# Minibinder variants against probable glycine cleavage system H protein 3

The target is probable glycine cleavage system H protein 3 from Sulfurisphaera tokodaii.

Target sequence: MQVEGFEFPDELYYYPEEHVWVKIEGDMVTVGITSLGQYMAGKIFQVTTKNKGEKVTPKSVIFTLESAKWIGKFRLPVEGEIVDINDEVVKNPTLINEKPYDAWIVKIKGDIKKEKLLPVSEAVKIFENDAKRVIR

Starting binder: GVRRRIERLIRELEREVRRAIDDLRELRRVFDRYIRRFKREFADASRDDKQFFFILFARVLIDALLKYDFDYDVEEEDILN

Modelled complex:
């Protein structure tokens, strides 16, 4: 779906508070940054994550993004464990800017609170409002 | 030079962070204090040298954010202005 010029694939779930997308496959979730999220971040110089095997809760910072203008901190409504990290994105963080929906960052195995995630159809107004605040 | 002075300040920050890890309020105050010290002591530093501080400060902050589940926000503008 296109919202104010930003793409949001229909098959993904979204956590708009953090500008992340989530792909859910059983008890496994794959996490990345939305097209709008990377636009707001600007050019990303560094991605840092919790280590493979580390436990995470809804209060945990799971990964960070570093740009010239700020440090982004990312949490998810999940109880679980980091099971994979995308080494290509860690080595080349600008992949998040270039191909945000291919540039997954971490995979977490655990219990995600799906009620806190939205399909695109339920998130569209949030995305519209956020996009209008950053587009001129 | 200026960058060696900045590196010394960052090593001091790292030590203070380790001393504060049991008290998240103190940990936040440590980060605030080192931004204020940097701005006071390096007011006349170049933009490139101030950005060098932000990068090193960010590394210490990111490590703490990932280890200690505390919350702290900083932007480059907080350092440059």
């Amino acid at each position: 779906m296109q919202v104010e010029g930003f793409e949001f694939p229909d098959e993904l779930y979204y956590y708009p508070e953090e500008h992340v997308w989530v792909k859910i496959e059983g008890d496994m979730v794959t996490v990345g940054i939305t097209s709008l999220g990377q636009y707001m971040a600007g050019k990303i110089f560094q991605v840092t994550t919790k280590n493979k095997g580390e436990k995470v809760t809804p209060k945990s910072v799971i990964f960070t993004l570093e740009s010239a203008k700020w440090i982004g901190k990312f949490r998810l409504p999940v109880e679980g464990e980091i099971v994979d990290i995308n080494d290509e994105v860690v080595k080349n963080p600008t992949l998040i800017n270039e191909k945000p929906y291919d540039a997954w960052i971490v995979k977490i195995k655990g219990d995600i609170k799906k009620e806190k995630l939205l399909p695109v159809s339920e998130a569209v107004k949030i995305f519209e409002n956020d996009a209008k605040r950053v587009i001129r | 030079g200026v960058r060696r002075r900045i590196e010394r300040l960052i090593r001091e920050l790292e030590r203070e962070v380790r001393r504060a890890i049991d008290d998240l309020r103190e940990l936040r105050r440590v980060f605030d204090r080192y931004i204020r010290r940097f701005k006071r002591e390096f007011a006349d530093a170049s933009r490139d040298d101030k950005q060098f501080f932000f990068i090193l400060f960010a590394r210490v902050l990111i490590d703490a954010l990932l280890k200690y589940d505390f919350d702290y926000d900083v932007e480059e503008e907080d350092i440059l202005n």

All structures and outcomes here are computed predictions, and none has been checked by experiment.

## Candidate 1: p.Glu75Asn

In the starting binder, loop residue Glu75 only grazes the target's Lys69. What happens when it becomes a shorter, uncharged asparagine?

Result: Computed binding stays about level, and the start remains the running best. Asn75 cannot be placed reliably, but the outcome suggests that the negative charge here contributes little.

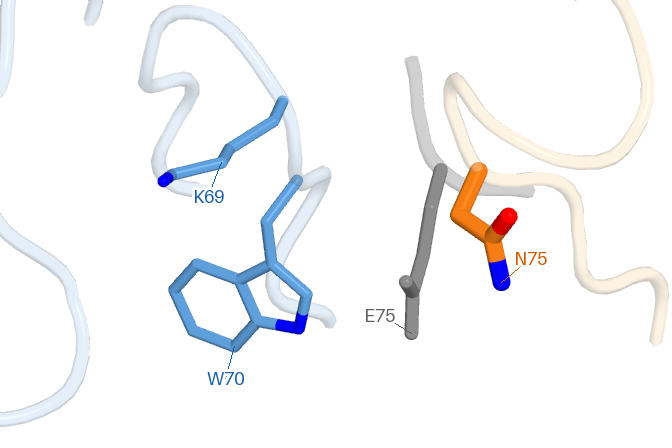
The p.Glu75Asn site, with the old side chain in gray, the new one in orange, and target residues Lys69 and Trp70 in blue. Dashes in these pictures mark polar contacts in a single prediction; the text goes by what most predictions agree on, which may be fewer bonds.

## Candidate 2: p.Tyr72Leu

The binder's Tyr72, in the same loop, hydrogen-bonds through its backbone to target Lys73. How does leucine fare in its place?

Result: Computed binding goes down, so tyrosine stays. The model is too uncertain to show new contacts. Since leucine has the same backbone atoms, the tyrosine side chain may matter for shaping the loop.

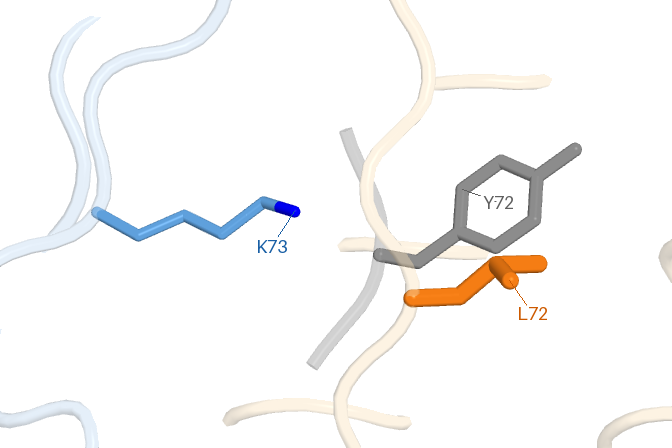
The mutation p.Tyr72Leu beside target Lys73.

## Candidate 3: p.Leu65Met

Leu65, on binder helix 3, rests against the target's Lys73. What does a longer, unbranched methionine do here?

Result: The mutation lowers computed binding and is dropped. No dependable pose emerges, though leucine's compact shape may suit the hydrocarbon part of the lysine better than a more flexible chain does.

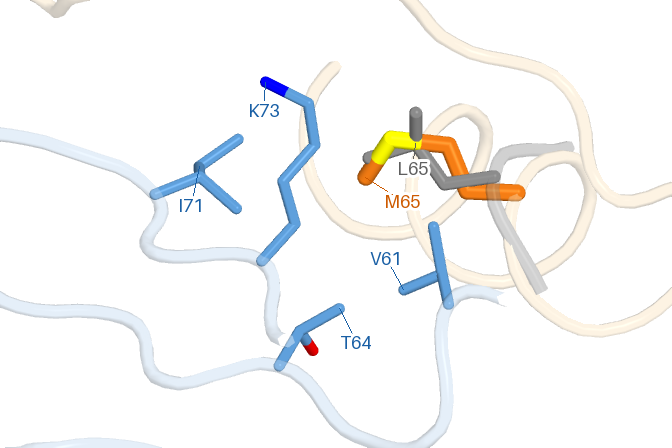
A close-up of p.Leu65Met with target Val61, Thr64, Ile71 and Lys73.

## Candidate 4: p.Val30Ile

Val30 sits on binder helix 2 and has no consistent contact with the target. Does the extra carbon of isoleucine make a difference?

Result: Computed binding hardly moves, and valine is retained. The modelled pose is uncertain, but a neutral outcome is plausible for a conservative mutation away from the interface.

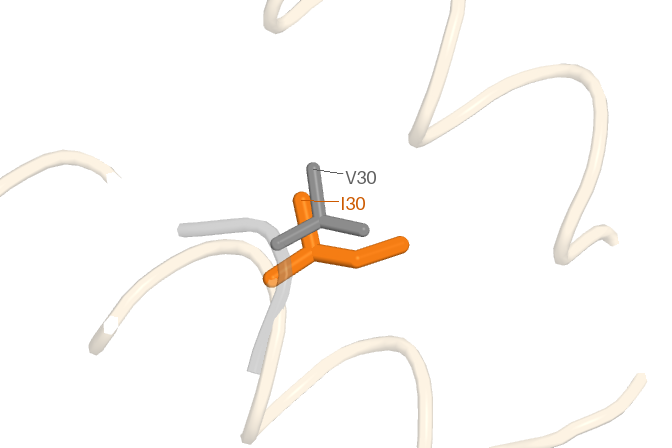
The p.Val30Ile site, with no target residue near enough to be drawn.

## Candidate 5: p.Leu61Phe

On binder helix 3, Leu61 just brushes target Ile71. What follows from putting a phenylalanine ring there?

Result: Computed binding falls, leaving the running best unchanged. Where the ring lies is unclear; it may be too broad or rigid for the space available.

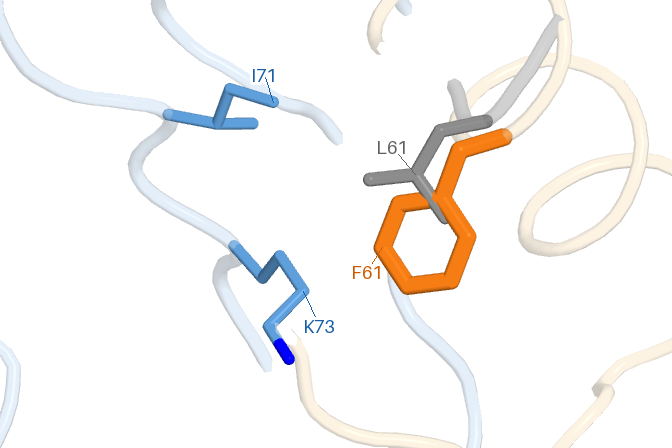
Target Ile71 and Lys73 alongside p.Leu61Phe.

## Candidate 6: p.Asp69Asn

The binder's loop residue Asp69 lies against target Ser60. Asparagine keeps its shape and removes its charge, so how do the two compare?

Result: With asparagine, computed binding goes down, and Asp69 is kept. The new contacts cannot be trusted. The target's Lys50 and Lys59 are nearby, which suggests that this patch prefers a negative partner.

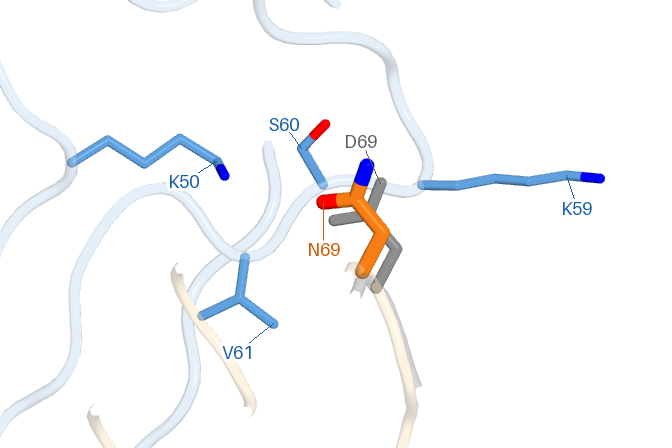
The mutation p.Asp69Asn among target Lys50, Lys59, Ser60 and Val61.

## Candidate 7: p.Ile62Val

Ile62, on binder helix 3, packs against the target's Thr48, Thr64 and Ile71. What is the effect of trimming it to valine?

Result: Computed binding goes up, and this candidate becomes the running best. Val62 still meets target Thr48 and Thr64 but touches Glu66 in place of Ile71, while binder Phe54 gains contact with target Lys69. Less bulk may let the helix settle more comfortably on the target's strands.

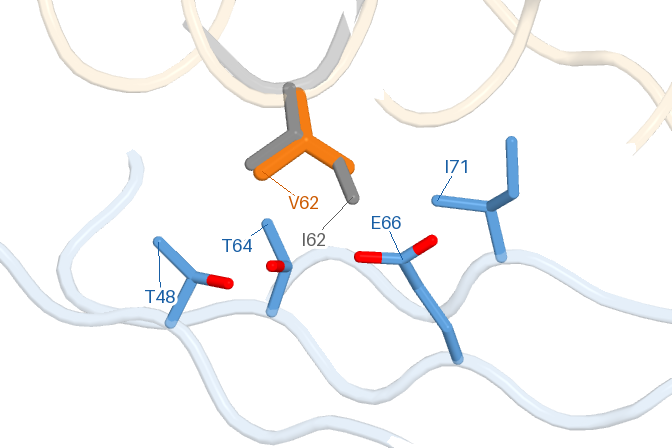
A view of p.Ile62Val with target Thr48, Thr64, Glu66 and Ile71.

## Candidate 8: p.Ala58Leu

One helical turn earlier, the binder's Ala58 sits against target Ile71. How does the interface respond to the larger hydrophobic side chain of leucine?

Result: Computed binding drops, and alanine stays. There is no reliable structure to inspect, but crowding is a likely cause: where a methyl group already reaches the target, leucine could push the helix away.

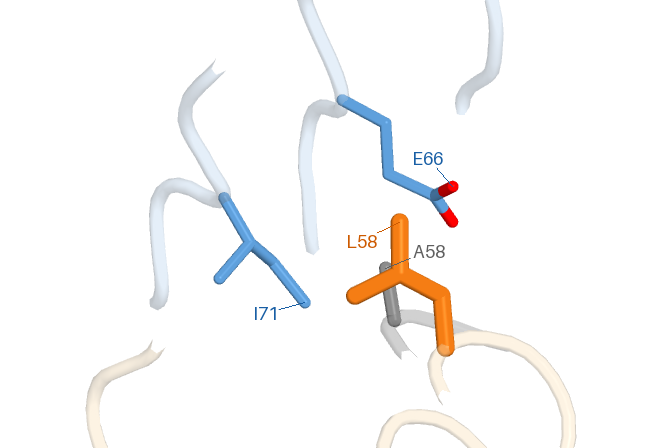
The p.Ala58Leu site next to target Glu66 and Ile71.

## Candidate 9: p.Asp73Asn

Binder loop residue Asp73 forms a salt bridge with the target's Lys73. What happens when asparagine neutralizes it?

Result: Computed binding is essentially unchanged, and the mutation is not carried forward. Asn73 hydrogen-bonds to the same lysine. Binder Asp69 gains a hydrogen bond to the backbone of target Val61, while binder Tyr72 loses its backbone bond to Lys73. A neutral polar partner appears able to stand in for the charged one.

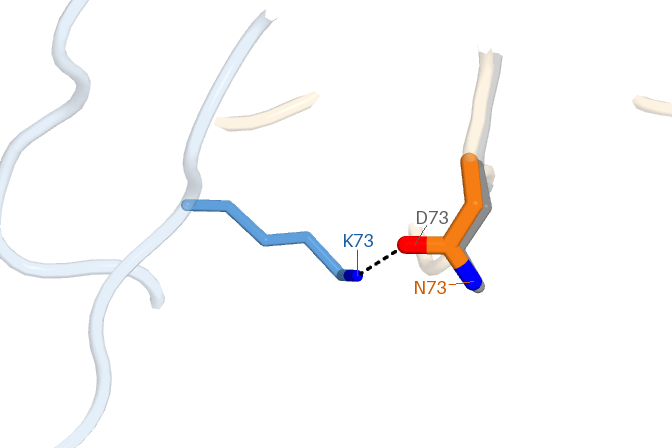
Target Lys73 with the mutation p.Asp73Asn.

## Candidate 10: p.Glu76Leu

Glu76, on binder helix 4, leans on target Lys69, and their backbones share a hydrogen bond. What comes of exchanging this acid for leucine?

Result: Computed binding rises sharply, giving a new running best that also carries Val62. Leu76 preserves the packing and the backbone bond. Elsewhere, binder Phe54 now reaches target Ala68, and binder Ile55 meets target Phe45. Leucine may suit the lysine's hydrocarbon stem and help seat the neighboring helix. A nearby lysine does not always call for an acid, and the glutamate has no modelled salt bridge to lose.

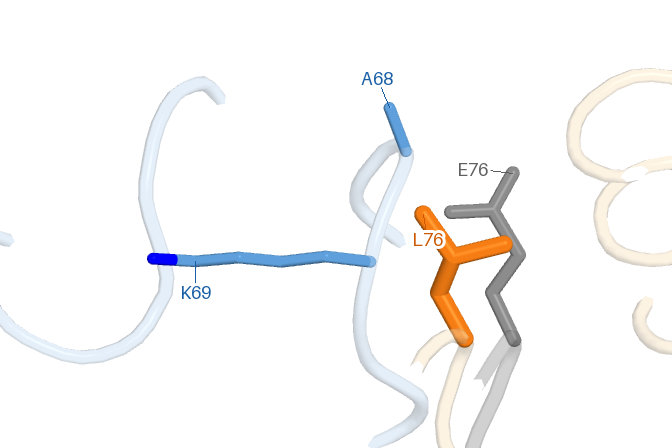
A close-up of p.Glu76Leu with target Ala68 and Lys69.

## Candidate 11: p.Ile55Val

In the running best, Ile55 of binder helix 3 lies against the ring of target Phe45. What does shortening it to valine do?

Result: Computed binding goes down, so Ile55 remains. Valine still touches Phe45, but binder Asp69 loses its salt bridge to target Lys50 and its contact with Ser60. The smaller side chain may cover the ring less well and shift the binder enough to disturb the loop.

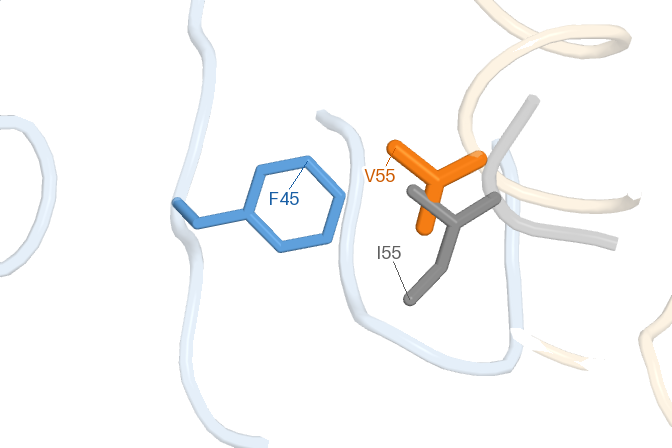
The mutation p.Ile55Val beside target Phe45.

## Candidate 12: p.Val62Arg

The binder's Val62 contacts target Thr48, Thr64 and Glu66. How does a long, positively charged arginine fare at this helix position?

Result: Arginine raises computed binding and joins Leu76 in the running best. It lies along target Gln46, Thr48 and Glu66, forming a salt bridge with the last. Binder Gln51 gains a hydrogen bond to the backbone of target Ala68, and binder Leu65 and Asp71 pick up packing against target Ile71 and Lys73, respectively. Binder Phe54 loses touch with Ile71. The gain could reflect the charge pairing, the removal of valine's branch near the backbone, or both.

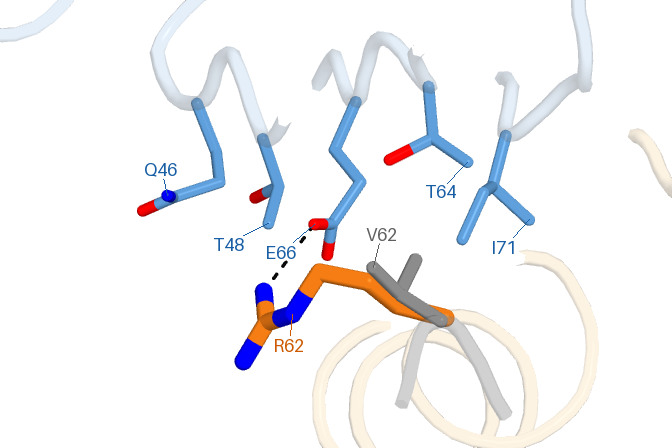
A view of p.Val62Arg with target Gln46, Thr48, Thr64, Glu66 and Ile71.

## Candidate 13: p.Arg62Ala

Binder Arg62 now spans target Gln46 and Thr48 and pairs with Glu66. What happens when alanine reduces it to a methyl group?

Result: Computed binding holds roughly steady, and the running best keeps arginine. Ala62 touches only target Thr64, so the salt bridge appears dispensable. Alanine and arginine both lack the early branching of valine and isoleucine and both favor helices, which may matter more here than charge.

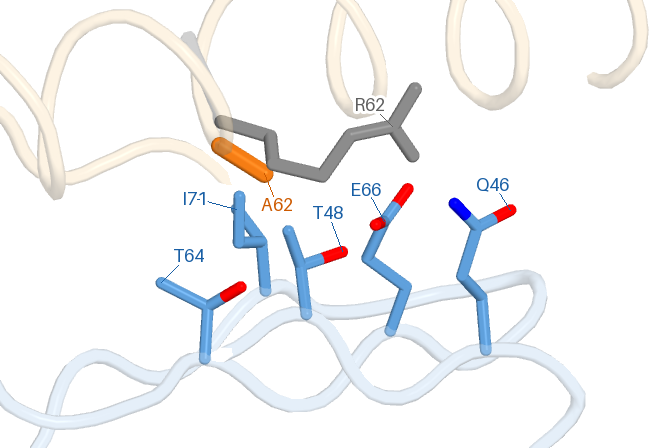
Target Gln46, Thr48, Thr64, Glu66 and Ile71 around p.Arg62Ala.

## Candidate 14: p.Glu75Thr

Back in the binder's loop, Glu75 makes only glancing contact with target Lys69 and Trp70. What is the effect of a small, branched threonine?

Result: Computed binding goes up, and Thr75 enters the running best. It skims the same residues, while binder Arg62 adds contact with target Thr64. The local contacts do not explain the gain. Since asparagine makes no clear difference in the starting binder, an effect on loop shape seems likelier than charge removal alone.

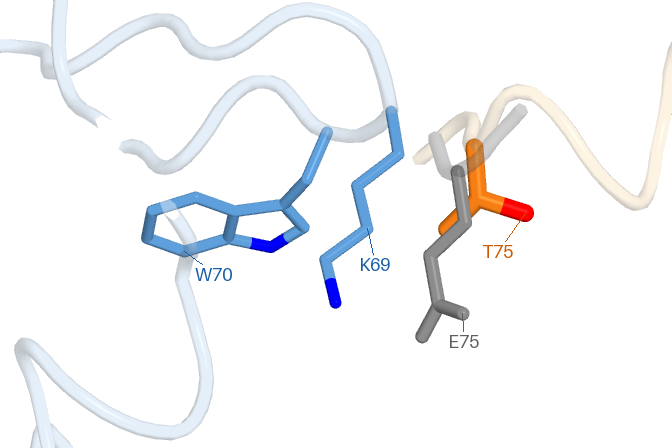
The p.Glu75Thr site with target Lys69 and Trp70.

## Candidate 15: p.Ala58Ser

Ala58 on binder helix 3 still rests on target Ile71. Does adding a hydroxyl group, as serine does, change anything?

Result: Computed binding comes out about the same, and alanine is retained. Ser58 keeps the contact with Ile71, which binder Leu61 now also packs against. Taken with the leucine candidate, this suggests that small size matters more than polarity at position 58.

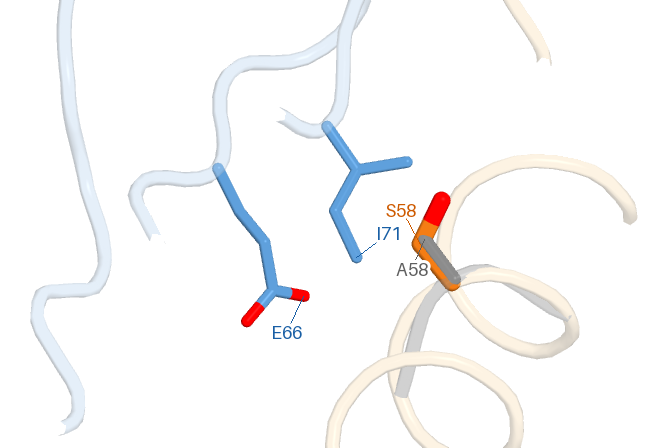
A close-up of p.Ala58Ser with target Glu66 and Ile71.

## Candidate 16: p.Asp73Leu

The binder's Asp73 remains salt-bridged to target Lys73. How does leucine, similar in outline but nonpolar, compare?

Result: Computed binding declines, and Asp73 stays. Leu73 scarcely reaches the lysine. Because asparagine is tolerated here, the position seems to need a side chain that can accept a hydrogen bond from the lysine's amino group, whether charged or not.

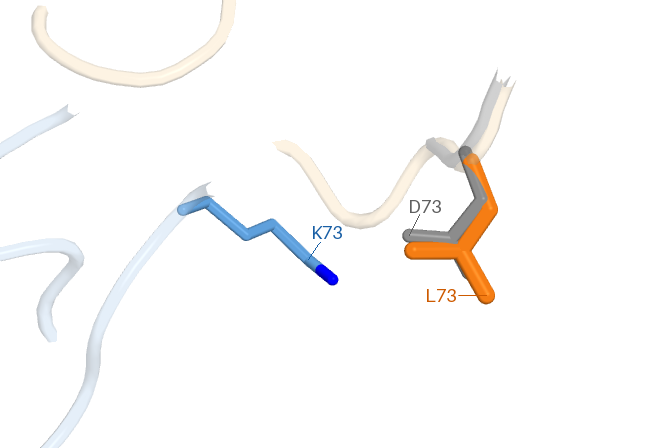
The mutation p.Asp73Leu near target Lys73.

## Candidate 17: p.Phe54Trp

Phe54, on binder helix 3, nestles against the target's Ala68, Lys69 and Trp70. What follows from enlarging its ring to tryptophan?

Result: Computed binding falls steeply, so phenylalanine is kept. Trp54 touches target Lys69, Trp70 and Ile71 but no longer Ala68. Binder Gln51 loses its hydrogen bond to Ala68, binder Ile55 leaves target Phe45, and binder Arg62 trades target Gln46 for Ile71. The larger ring probably displaces this stretch of helix, at the expense of its neighbors' contacts.

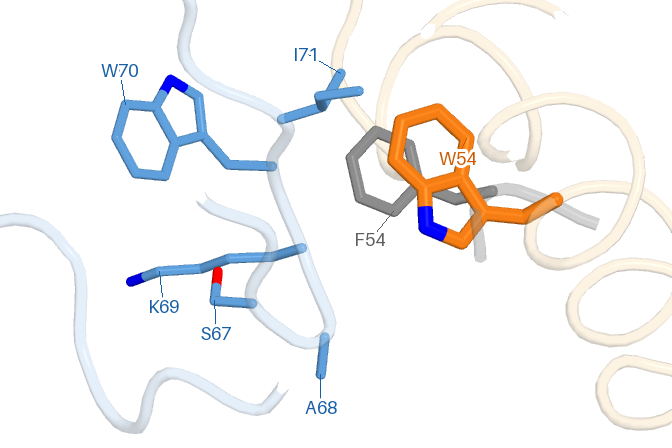
A view of p.Phe54Trp with target Ser67, Ala68, Lys69, Trp70 and Ile71.

## Candidate 18: p.Arg62His

Binder Arg62 lies across target Gln46, Thr48, Thr64 and Glu66, with a salt bridge to Glu66. What does histidine's shorter, mostly neutral ring do in its place?

Result: Computed binding goes down by a wide margin, and arginine remains. No trustworthy pose is available. Loss of the salt bridge is unlikely to be the whole reason, since alanine lacks it too. A rigid ring close to the helix may clash where a methyl group or a flexible chain fits.

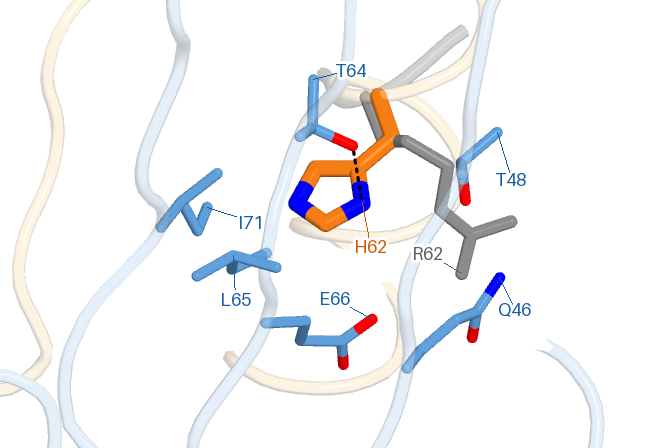
The p.Arg62His site with target Gln46, Thr48, Thr64, Leu65, Glu66 and Ile71.

## The final design: p.Ile62Arg, p.Glu75Thr and p.Glu76Leu

Candidate 14 is the best overall. Its computed binding is far above that of the start, and its interface is predicted with confidence.

Final binder: GVRRRIERLIRELEREVRRAIDDLRELRRVFDRYIRRFKREFADASRDDKQFFFILFARVLRDALLKYDFDYDVTLEDILN

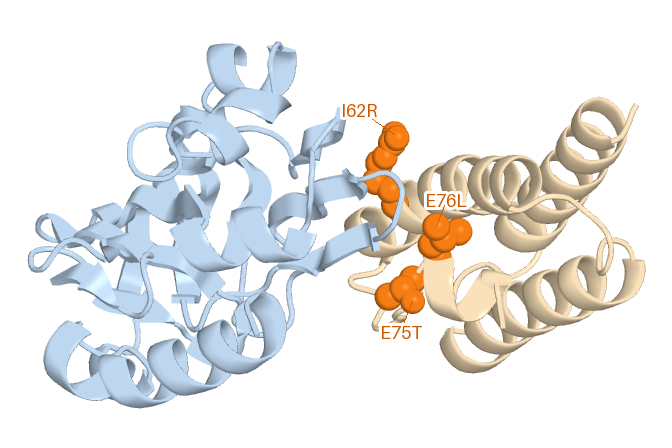
The whole final complex, with the target in pale blue, the binder in pale orange and the side chains that differ from the start as orange spheres.

## What this target wants from a binder

The predictions favor a helix laid across the target's strands, with closely fitted side chains. Binder Phe54 covers target Ala68, Lys69 and Trp70, binder Ile55 meets target Phe45, and binder Gln51 bonds to the backbone of target Ala68. Position 58 does best with a small residue against target Ile71, and position 62 with arginine or alanine near target Thr64 and Glu66. Binder Leu65 packs against target Thr64, Ile71 and Lys73. Binder Leu66, which is never varied, covers the patch around target Thr48, Val61 and Phe63.

Beyond the helix, the models favor polar partners for the target's Lys50 and Lys73: aspartate at binder position 69 for the former, and aspartate or asparagine at 73 for the latter, alongside the untested binder Asp71. Near target Lys69, they prefer threonine at binder position 75 and especially leucine at 76 over glutamate.

The predictions argue against extra bulk at binder positions 54, 58 and 61, and against histidine or early branching at 62. They also disfavor valine at 55, methionine at 65, asparagine at 69, and leucine at 72 or 73.